# Side-chain changes in a minibinder against fructosamine kinase FrlD

An arginine on a helix, close to the edge of a β-sheet, marks the site considered here on the fructosamine kinase FrlD from Actinomycetes. The binder is a 68-residue miniprotein. All structures and effects on binding are computed estimates, and none has been tested by experiment.

Target sequence, possibly one domain of the enzyme: MNVLGLGDNTVDRFVDRGTDYPGGNCVNVAVYARRLGLDAAYAGVFGDDDLGTRLRAAVAAQGVGTDHSVVRPGATSVSTLHVRDGDRVFLGYEPGGEAVRRPLPLTPSLLAYAASFSLVHSSVYSGTEAGLPRLAGAGPLVSFDFSDEEEFRTPAYLDQVCPHVDLALLSCSHLDEAATRALLAEAVRRGAGLALATRGLHGAIVHDGRTTAVAPARTAAPGSLSDTMGCGDAFLTGFAVSLLGAGWSRRVAPAPAALRDALRRGAEEAYRQCFVEAAFGHGWPTPVERTGPGARPAPQAGPGAAAAAPTPPA

Starting binder: MSEETKERFLEKIKRLAKKYGIDEEASFDGNDLHFYFVGDSENFPEFMKELRELMKELREVIRRDARR

Structure prediction before any mutation:
């Protein structure tokens, strides 16, 4: 059993810690699969800046294969945040350079590589939607993180993506339980094999078209958390690895008991992730902006520069 | 919260789940209740409605114990 993360990477900048960390949804899933004892790889685009060099080195240091990743000229994307009461608060997102944002083309070589995996994971921030039919047709199970943004939940978007997805992850901490169940039913009706919602402190729900399973959040003692970065990705990974171990395939739907066991494993791995610095540690000091002869004062970011625009989830 | 009180809540959860044909696994770790539920999706709306009332009752018991 092996897992390929195909898509986005980012640097997570914790302003309150003065520290940058490696991250990105597809990176995190590969790293967490590796930590659970599976072979894992990441395929995506690294920038050629200092952040991209550090990010690539940090991913490789986790024992994640990067043989089908490339380096392109341009800046690495940065998600800026701080931690409040163990929770992340996103402050902003600096997208990577144009060439770095362009996804890997699904060449015959990349498709053959992806076909060698039990599970391929991608996301709404990865630019892989047009390739999903070919990925799914090549044999691996496909998981896809739909994040929490309304633009990725329109009927048109769900119709484009869900038919090619065996496991849809939706972040639903902002929805009540009934709205969450309705959204999961909608994703499955539009073609997803399974729909899984994470709901932060309200736990998780999975639906397969007939069966629903529910798990509560597992919370830590106050003051013992590092942060919640990567907890949704850890949940997804624990859930998916549990199903793979139970014989999950496109031909045979998981038994109801396997869904419950997968929720338990997901909850356990998300809980453990709360005690890890950022997504998987391996941070470095945030670069300090230098002023020199002729430098202009940097514009000040306003206090609480809004979380009005959504940022890529970790 | 006493072990007797924990057992009473676990039994209430078991009876509620059985009422709706829901498979359950529930236990306490300290005062933290861990539960997993699985069943036909059509049974979940009413089950979850009643479960929320039971969880409200549990939170009140915990709040009372904390004031002592």
């Amino acid at each position: 059993m092996n897992v390929l993360g195909l898509g986005d990477n980012t640097v997570d900048r914790f302003v309150d810690r003065g520290t940058d960390y490696p991250g990105g949804n597809c990176v995190n899933v590969a790293v967490y699969a590796r930590r659970l004892g599976l072979d894992a790889a990441y395929a995506g685009v690294f920038g050629d800046d200092d952040l991209g060099t550090r990010l690539r080195a940090a991913v490789a240091a986790q024992g994640v294969g990067t043989d089908h990743s490339v380096v392109r000229p341009g800046a690495t994307s940065v998600s800026t945040l701080h931690v409040r009461d163990g929770d992340r608060v996103f402050l902003g997102y600096e997208p990577g350079g144009e060439a770095v944002r362009r996804p890997l083309p699904l060449t015959p070589s990349l498709l053959a590589y992806a076909a060698s995996f039990s599970l391929v994971h991608s996301s709404v921030y990865s630019g892989t939607e047009a390739g999903l039919p070919r990925l799914a047709g090549a044999g691996p199970l496909v998981s896809f993180d739909f994040s929490d943004e309304e633009e990725f939940r329109t009927p048109a978007y769900l119709d484009q993506v869900c038919p090619h997805v065996d496991l849809a992850l939706l972040s639903c901490s902002h929805l009540d339980e009934a709205a969450t169940r309705a959204l999961l039913a909608e994703a499955v009706r539009r073609g997803a094999g399974l729909a899984l919602a994470t709901r932060g402190l309200h736990g998780a729900i999975v639906h397969d078209g007939r069966t629903t399973a529910v798990a509560p959040a597992r919370t830590a003692a106050p003051g013992s958390l590092s942060d919640t970065m990567g907890c949704g990705d850890a949940f997804l990974t624990g859930f998916a690895v549990s199903l793979l171990g139970a014989g999950w395939s496109r031909r045979v739907a998981p038994a109801p008991a396997a869904l419950r066991d997968a929720l338990r494993r997901g909850a356990e791995e998300a809980y453990r992730q709360c005690f890890v610095e950022a997504a998987f540690g391996h941070g470095w000091p945030t670069p300090v902006e230098r002023t020199g002869p002729g430098a202009r004062p940097a514009p000040q970011a306003g206090p609480g520069a809004a979380a009005a625009a959504p940022t890529p989830p970790a | 919260m006493s072990e007797e009180t924990k057992e009473r809540f676990l039994e209430k959860i078991k009876r509620l789940a059985k009422k709706y044909g829901i498979d359950e696994e529930a236990s306490f770790d300290g005062n933290d209740l861990h539960f997993y539920f699985v069943g036909d999706s059509e049974n979940f709306p009413e089950f979850m409605k009643e479960l929320r009332e039971l969880m409200k009752e549990l939170r009140e018991v915990i709040r009372r114990d904390a004031r002592r």

That arginine is the target's Arg260. In the starting model, the binder's second strand pairs with the target strand carrying Thr212 and Val214, while its first strand and second helix add contacts on either side. Below, residues numbered up to 68 belong to the binder and all higher numbers to the target. Each variant is compared with the parent sequence, the best design up to that point.

## Leu33 to Phe

Leu33, on the second strand, only grazes the target's Pro216. With Phe in its place, the binder is predicted to bind more tightly, and the variant becomes the parent sequence. Phe33 makes no consistent contact with the target, so the contacts do not explain the gain.

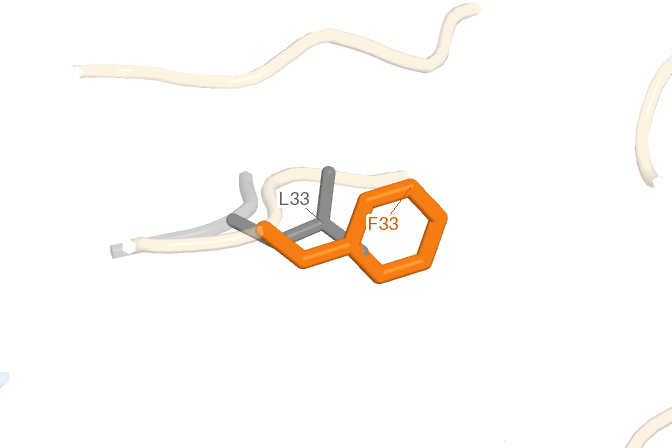
Leu33 to Phe, with the old side chain in gray and the new in orange; target residues, blue in the close-ups, are too distant to appear here. Each close-up shows one of several predicted models, with close polar atoms joined by dashes; a bond that most other predictions lack is treated as absent in the text.

## Phe37 to Asn

Phe37, on the same strand, hydrogen-bonds backbone to backbone with the target's Val214. With Asn introduced, the predicted affinity falls sharply, and the change is discarded. No reliable binding pose emerges. Asn retains the same backbone groups, so the aromatic side chain may be needed to hold the strand in shape.

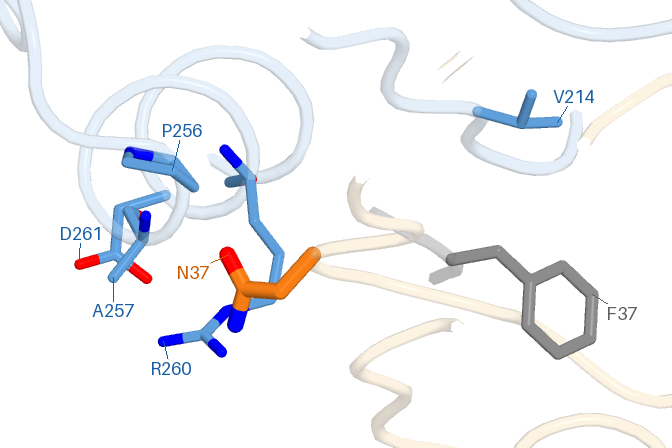
Phe37 to Asn, laid onto the parent pose, with target Val214, Pro256 and Arg260.

## Glu25 to Lys

Glu25, on the first strand, forms salt bridges with the target's Arg260 and Arg264. The Lys variant, set against the parent sequence, is a weaker binder in the model and is not kept. The binder sits differently, and Lys25 finds no lasting partner. The reversed charge probably turns attraction to the arginines into repulsion.

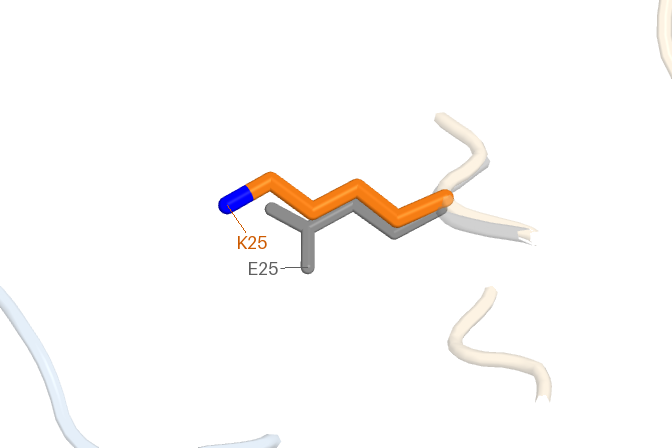
Glu25 to Lys, with the old binder laid onto the new pose and no target residue near enough to draw.

## Phe35 to Gln and Ser41 to Asp

Phe35, on the second strand, rests against the target's Pro216, while Ser41, on the second helix, hydrogen-bonds to His207, Thr212 and the Arg210 backbone. As for this pair of changes, the binder ends up with better predicted binding, and both enter the parent sequence.

Gln35 still touches Pro216 and hydrogen-bonds to the Ala217 backbone. Asp41 keeps bonds to Arg210 and Thr212 and adds a salt bridge with Arg181. Elsewhere, Asp32 pairs with Arg218 and the Phe33 backbone bonds to Thr219, although Tyr36 leaves Pro216. The added polar contacts plausibly help, but neither change can be credited alone.

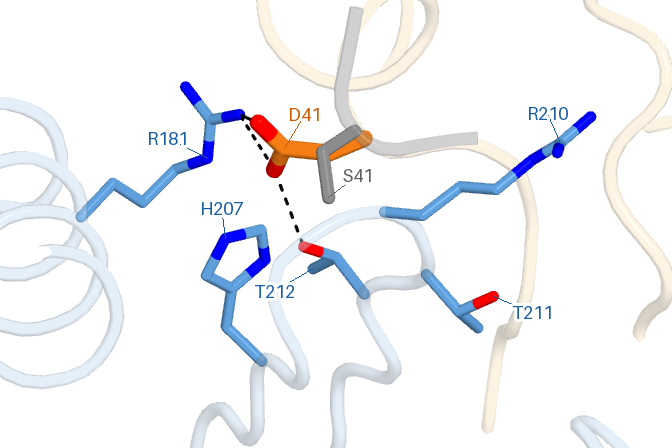
Ser41 to Asp, with target Arg181, His207, Arg210 and Thr212.

## Asp32 to Trp and Val38 to Ala

On the second strand, Asp32 pairs with the target's Arg218, and Val38 nestles against Ala213, Pro256 and Arg260. With Trp32 and Ala38, the binder is expected to bind much less tightly, and the parent sequence stands. The pose shifts, leaving Trp32 without a stable contact and Ala38 just brushing Arg272. The lost charge, the reduced nonpolar surface, or both may be responsible.

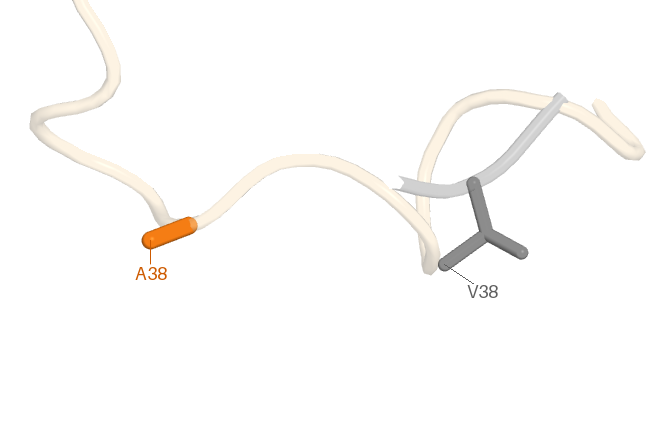
Val38 to Ala, with the old binder laid onto the new pose and no target residue in range.

## Phe33 to Leu and Asp40 to Glu

Phe33 now lies against the target's Thr219 and bonds to it through the backbone, while Asp40, at the strand's far end, scarcely reaches Arg210. With Leu restored and Glu introduced, the computed affinity rises, and both changes are carried forward.

Leu33 and Glu40 make the same contacts as their predecessors. Asp32, however, now touches Ala220 and hydrogen-bonds to the backbones of Thr219 and Ala220. A closer fit to this target loop may account for the gain, though which change brings it about is unresolved.

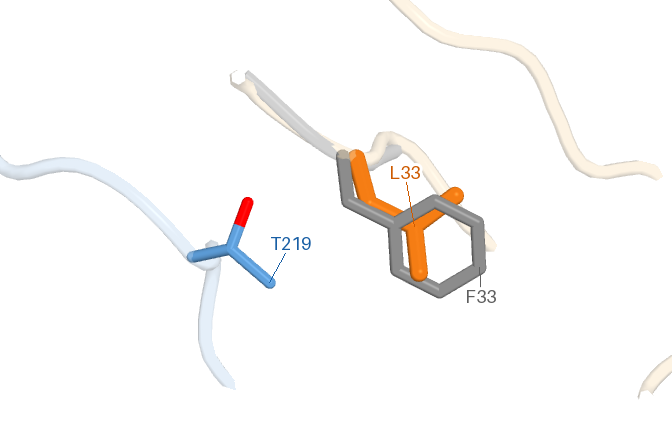
Phe33 to Leu, beside target Thr219.

## Glu25 to Gln and Pro45 to Ser

Glu25 bridges the target's Arg260 and Arg264, and Pro45, on the second helix, leans on Arg181. The variant with Gln25 and Ser45 is predicted to be a far weaker binder than the parent sequence and is dropped. Gln25 touches Arg260 and hydrogen-bonds to Arg264, but a neutral amide cannot form salt bridges. Ser45 loses Arg181, and the hydrogen bonds from Asn31 and Asp32 to the target loop disappear. Either change could contribute.

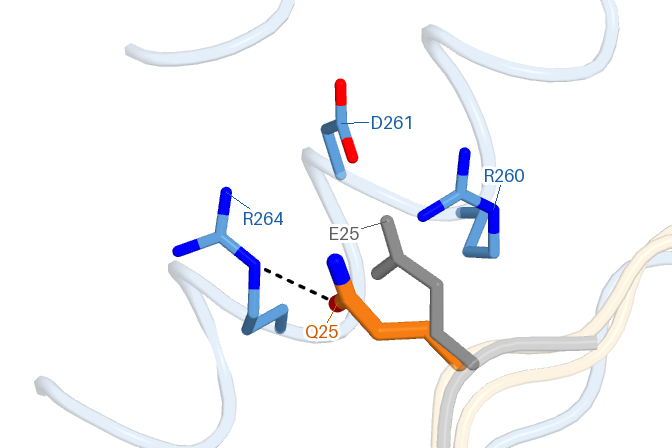
Glu25 to Gln, with target Arg260, Asp261 and Arg264.

## Tyr36 to Lys

Tyr36, midway along the second strand, packs against the target's Ala215, Arg260, Leu263 and Arg264. As for Lys at this position, the modeled binder ends up binding far worse, so Tyr stays. The complex has no dependable pose. A flexible, positive side chain is probably a poor substitute for a broad ring on a nonpolar patch flanked by arginines.

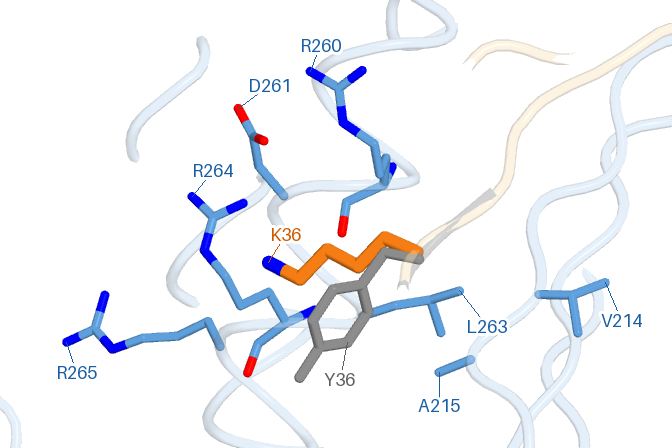
Tyr36 to Lys, laid onto the parent pose, with target Ala215, Arg260, Leu263 and Arg264.

## Leu51 to Pro and Leu58 to Asn

These leucines of the second helix lightly touch the target's Pro216 and Thr219, respectively. With Pro51 and Asn58, the binder is predicted to bind much less tightly, and neither is retained. The model cannot place it with confidence. Proline disrupts helices and Asn suits a nonpolar core poorly, so damage to the binder's own fold is a likely cause.

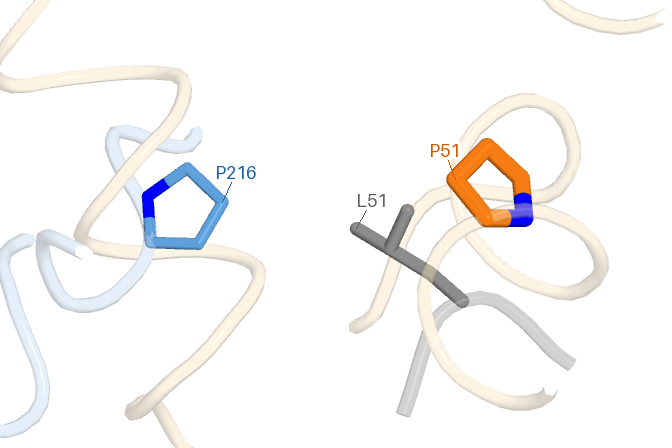
Leu51 to Pro, laid onto the parent pose, near target Pro216.

## Asp32 to Glu and Tyr36 to Asn

Asp32 engages the target loop from Arg218 to Ala220, and Tyr36 covers the patch around Leu263. With Glu32 and Asn36 introduced, the estimated affinity falls steeply, and the parent sequence is unchanged.

Glu32 keeps the Arg218 salt bridge but loses the hydrogen bonds to the loop backbone. Asn36 reaches both arginines but neither Ala215 nor Leu263. Asn31 also releases Thr219, and His34 leaves Arg218. Both positions seem sensitive to shape, although their effects cannot be separated.

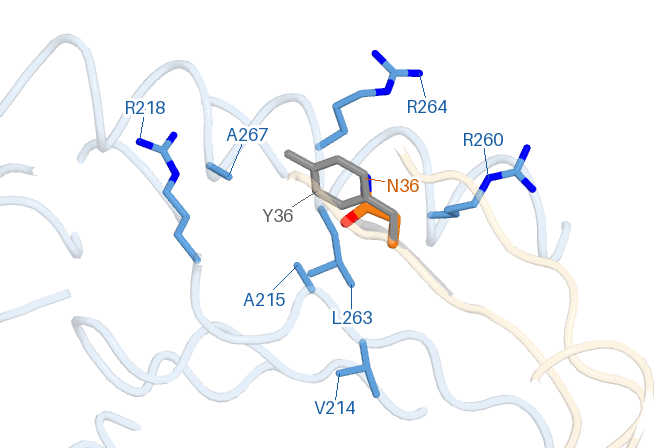
Tyr36 to Asn, with target Ala215, Arg260, Leu263 and Arg264.

## Asp32 to Met and Asp41 to Tyr

These aspartates form salt bridges at opposite ends of the paired strand, Asp32 with the target's Arg218 and Asp41 with Arg181. The variant with Met32 and Tyr41 is a much weaker binder by prediction and is set aside. It yields no convincing pose. Both charges are gone, and Tyr may also crowd the space beside His207 and Thr212.

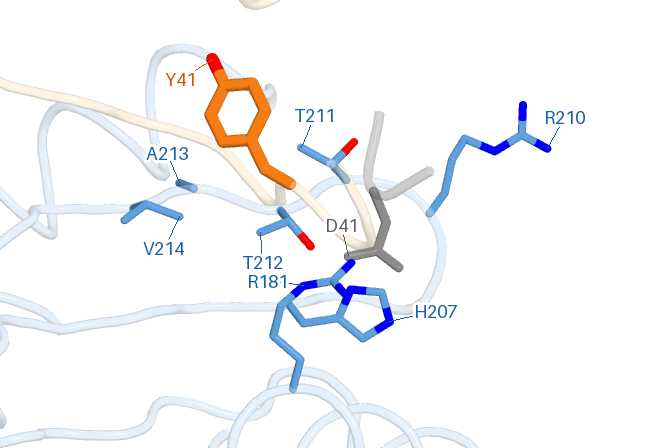
Asp41 to Tyr, laid onto the parent pose, with target Arg181, His207, Arg210 and Thr212.

## Asp32 to Ala and Gln35 to Ile

Asp32 holds the target's Arg218 and the adjoining backbone, while Gln35 now simply rests on Pro216. As for Ala32 with Ile35, the binder ends up with far worse computed binding, and the pair is not adopted. Ile35 preserves the Pro216 contact, but Ala32 only skims Thr219, and Asn31 loses its bond there. The contacts point toward the missing carboxylate, without excluding a cost from Ile.

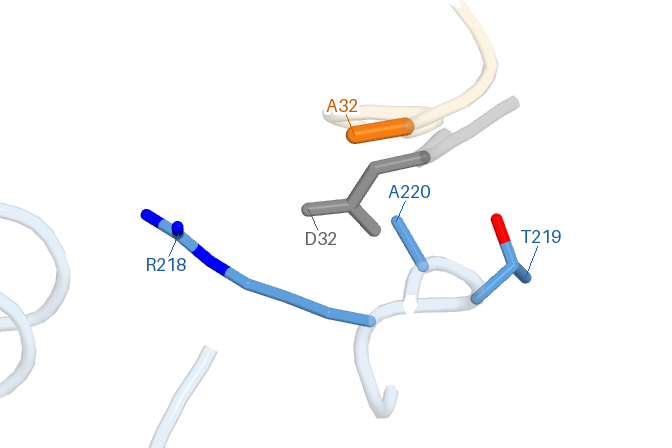
Asp32 to Ala, with target Arg218, Thr219 and Ala220.

## Asn31 to Leu and Asp32 to Leu

Asn31, in the loop before the second strand, bonds through its backbone to the target's Thr219, next to the polar network of Asp32. With Leu at both positions, the binder is expected to bind far less tightly, and the parent sequence remains. No pose is well supported. Leu cannot reproduce the polar bonds of Asp32, and replacing Asn may also disturb the turn.

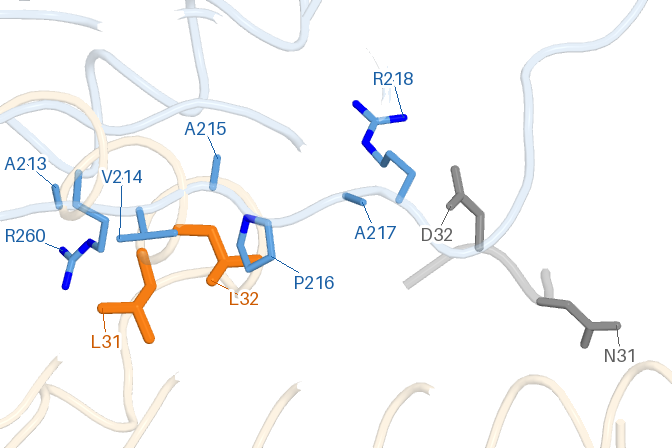
Asn31 and Asp32 to Leu, laid onto the parent pose, with target Pro216, Ala217 and Arg218 among the residues drawn.

## Glu25 to Tyr and Gly39 to His

Glu25 pairs with the target's Arg260 and Arg264, and Gly39, on the second strand, bonds backbone to backbone with Thr212. With Tyr25 and His39 introduced, the predicted affinity drops greatly, so both are rejected. The binder's placement becomes uncertain. Tyr removes the charge, while His adds bulk that may obstruct strand pairing.

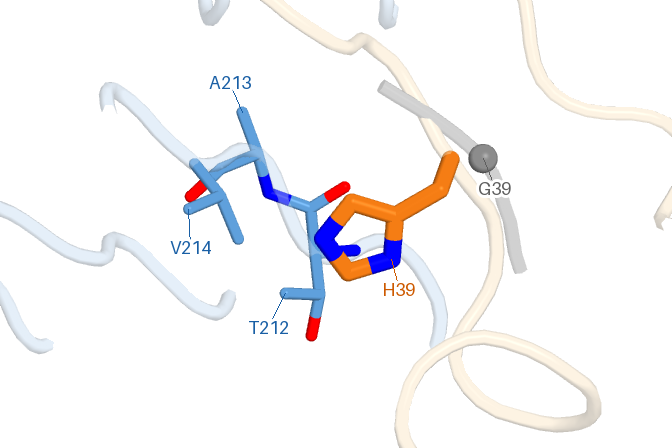
Gly39 to His, laid onto the parent pose, with target Thr212, Ala213 and Val214.

## Glu25 to Asp

Glu25 reaches both Arg260 and Arg264 of the target, despite the like charge of nearby Asp261. The Asp variant, set against the parent sequence, is a far weaker binder in the model, and Glu is kept. Asp25 touches Arg260 but forms a salt bridge only with Arg264, and Asn31 and Asp32 lose their hydrogen bonds to the target loop. Charge alone seems insufficient, since a side chain shorter by one methylene no longer bridges both arginines.

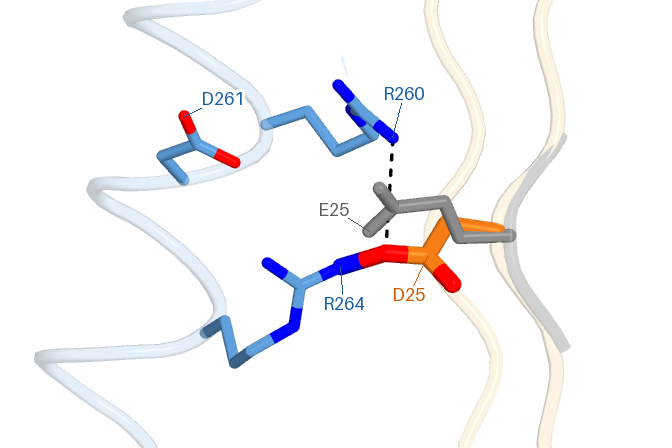
Glu25 to Asp, with target Arg260, Asp261 and Arg264.

## Pro45 to Gln

Pro45 sits early in the second helix, against the target's Arg181. As for Gln here, the binder ends up with much poorer predicted binding, and Pro stays. No trustworthy pose is found. The rigid ring may both shape the helix and supply a compact packing surface, which neither Gln nor the earlier Ser would reproduce.

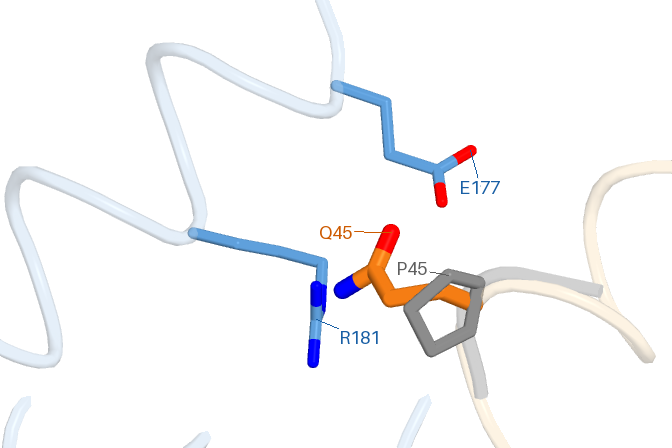
Pro45 to Gln, laid onto the parent pose, with target Glu177 and Arg181.

## Glu40 to Phe

Glu40 makes only marginal contact with the target's Arg210. With Phe, the binder is predicted to bind much less tightly, and the change is not kept. The model settles on no clear pose. So slight a contact does not explain so large a loss, though an acid may suit this exposed, basic neighborhood better than a ring.

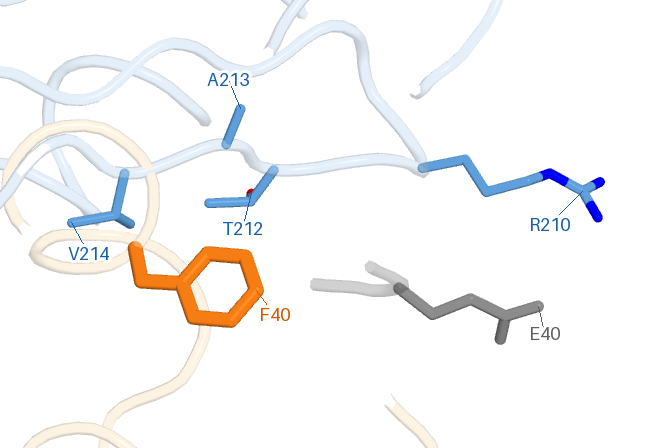
Glu40 to Phe, laid onto the parent pose, with target Arg210 and Thr212.

## The resulting design and the preferences of the site

The best design carries Phe35 to Gln, Asp40 to Glu and Ser41 to Asp, with position 33 back at Leu. It is predicted to bind far better than the starting binder, through a confidently modeled interface.

Final binder: MSEETKERFLEKIKRLAKKYGIDEEASFDGNDLHQYFVGEDENFPEFMKELRELMKELREVIRRDARR

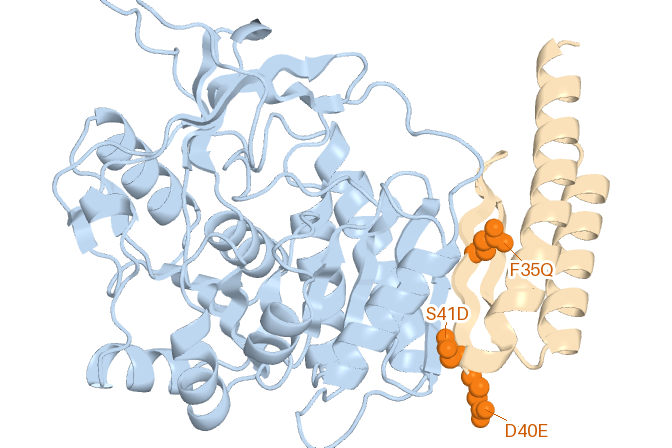
The final complex, with the target in pale blue, the binder in pale orange and side chains that differ from the start as orange spheres.

The predictions favor a binder strand that extends the target's sheet, with Phe37 and Gly39 pairing through their backbones with Val214 and Thr212. Beside this pairing, the site appears to want an aromatic ring at 36 against Ala215 and Leu263, and a nonpolar side chain such as Val38 against Ala213 and Pro256. From the binder's helix, Phe44 and Met48 cover Val214, Pro45 meets Arg181, and Arg52 pairs with Glu177.

Around this center, the models favor well-placed acids: Glu25 for the target's Arg260 and Arg264, Asp32 for Arg218 and the loop backbone, and Asp41 for Arg181. The evidence is most direct for Glu25, since the other two change only in combination. Positions 33 and 35 seem more accommodating.

The predictions argue against removing, reversing or resizing these acids, putting polar residues in place of the rings at 36 and 37, and replacing Pro45. Bulky rings at 39 to 41 and disruption of the helix leucines also appear best avoided.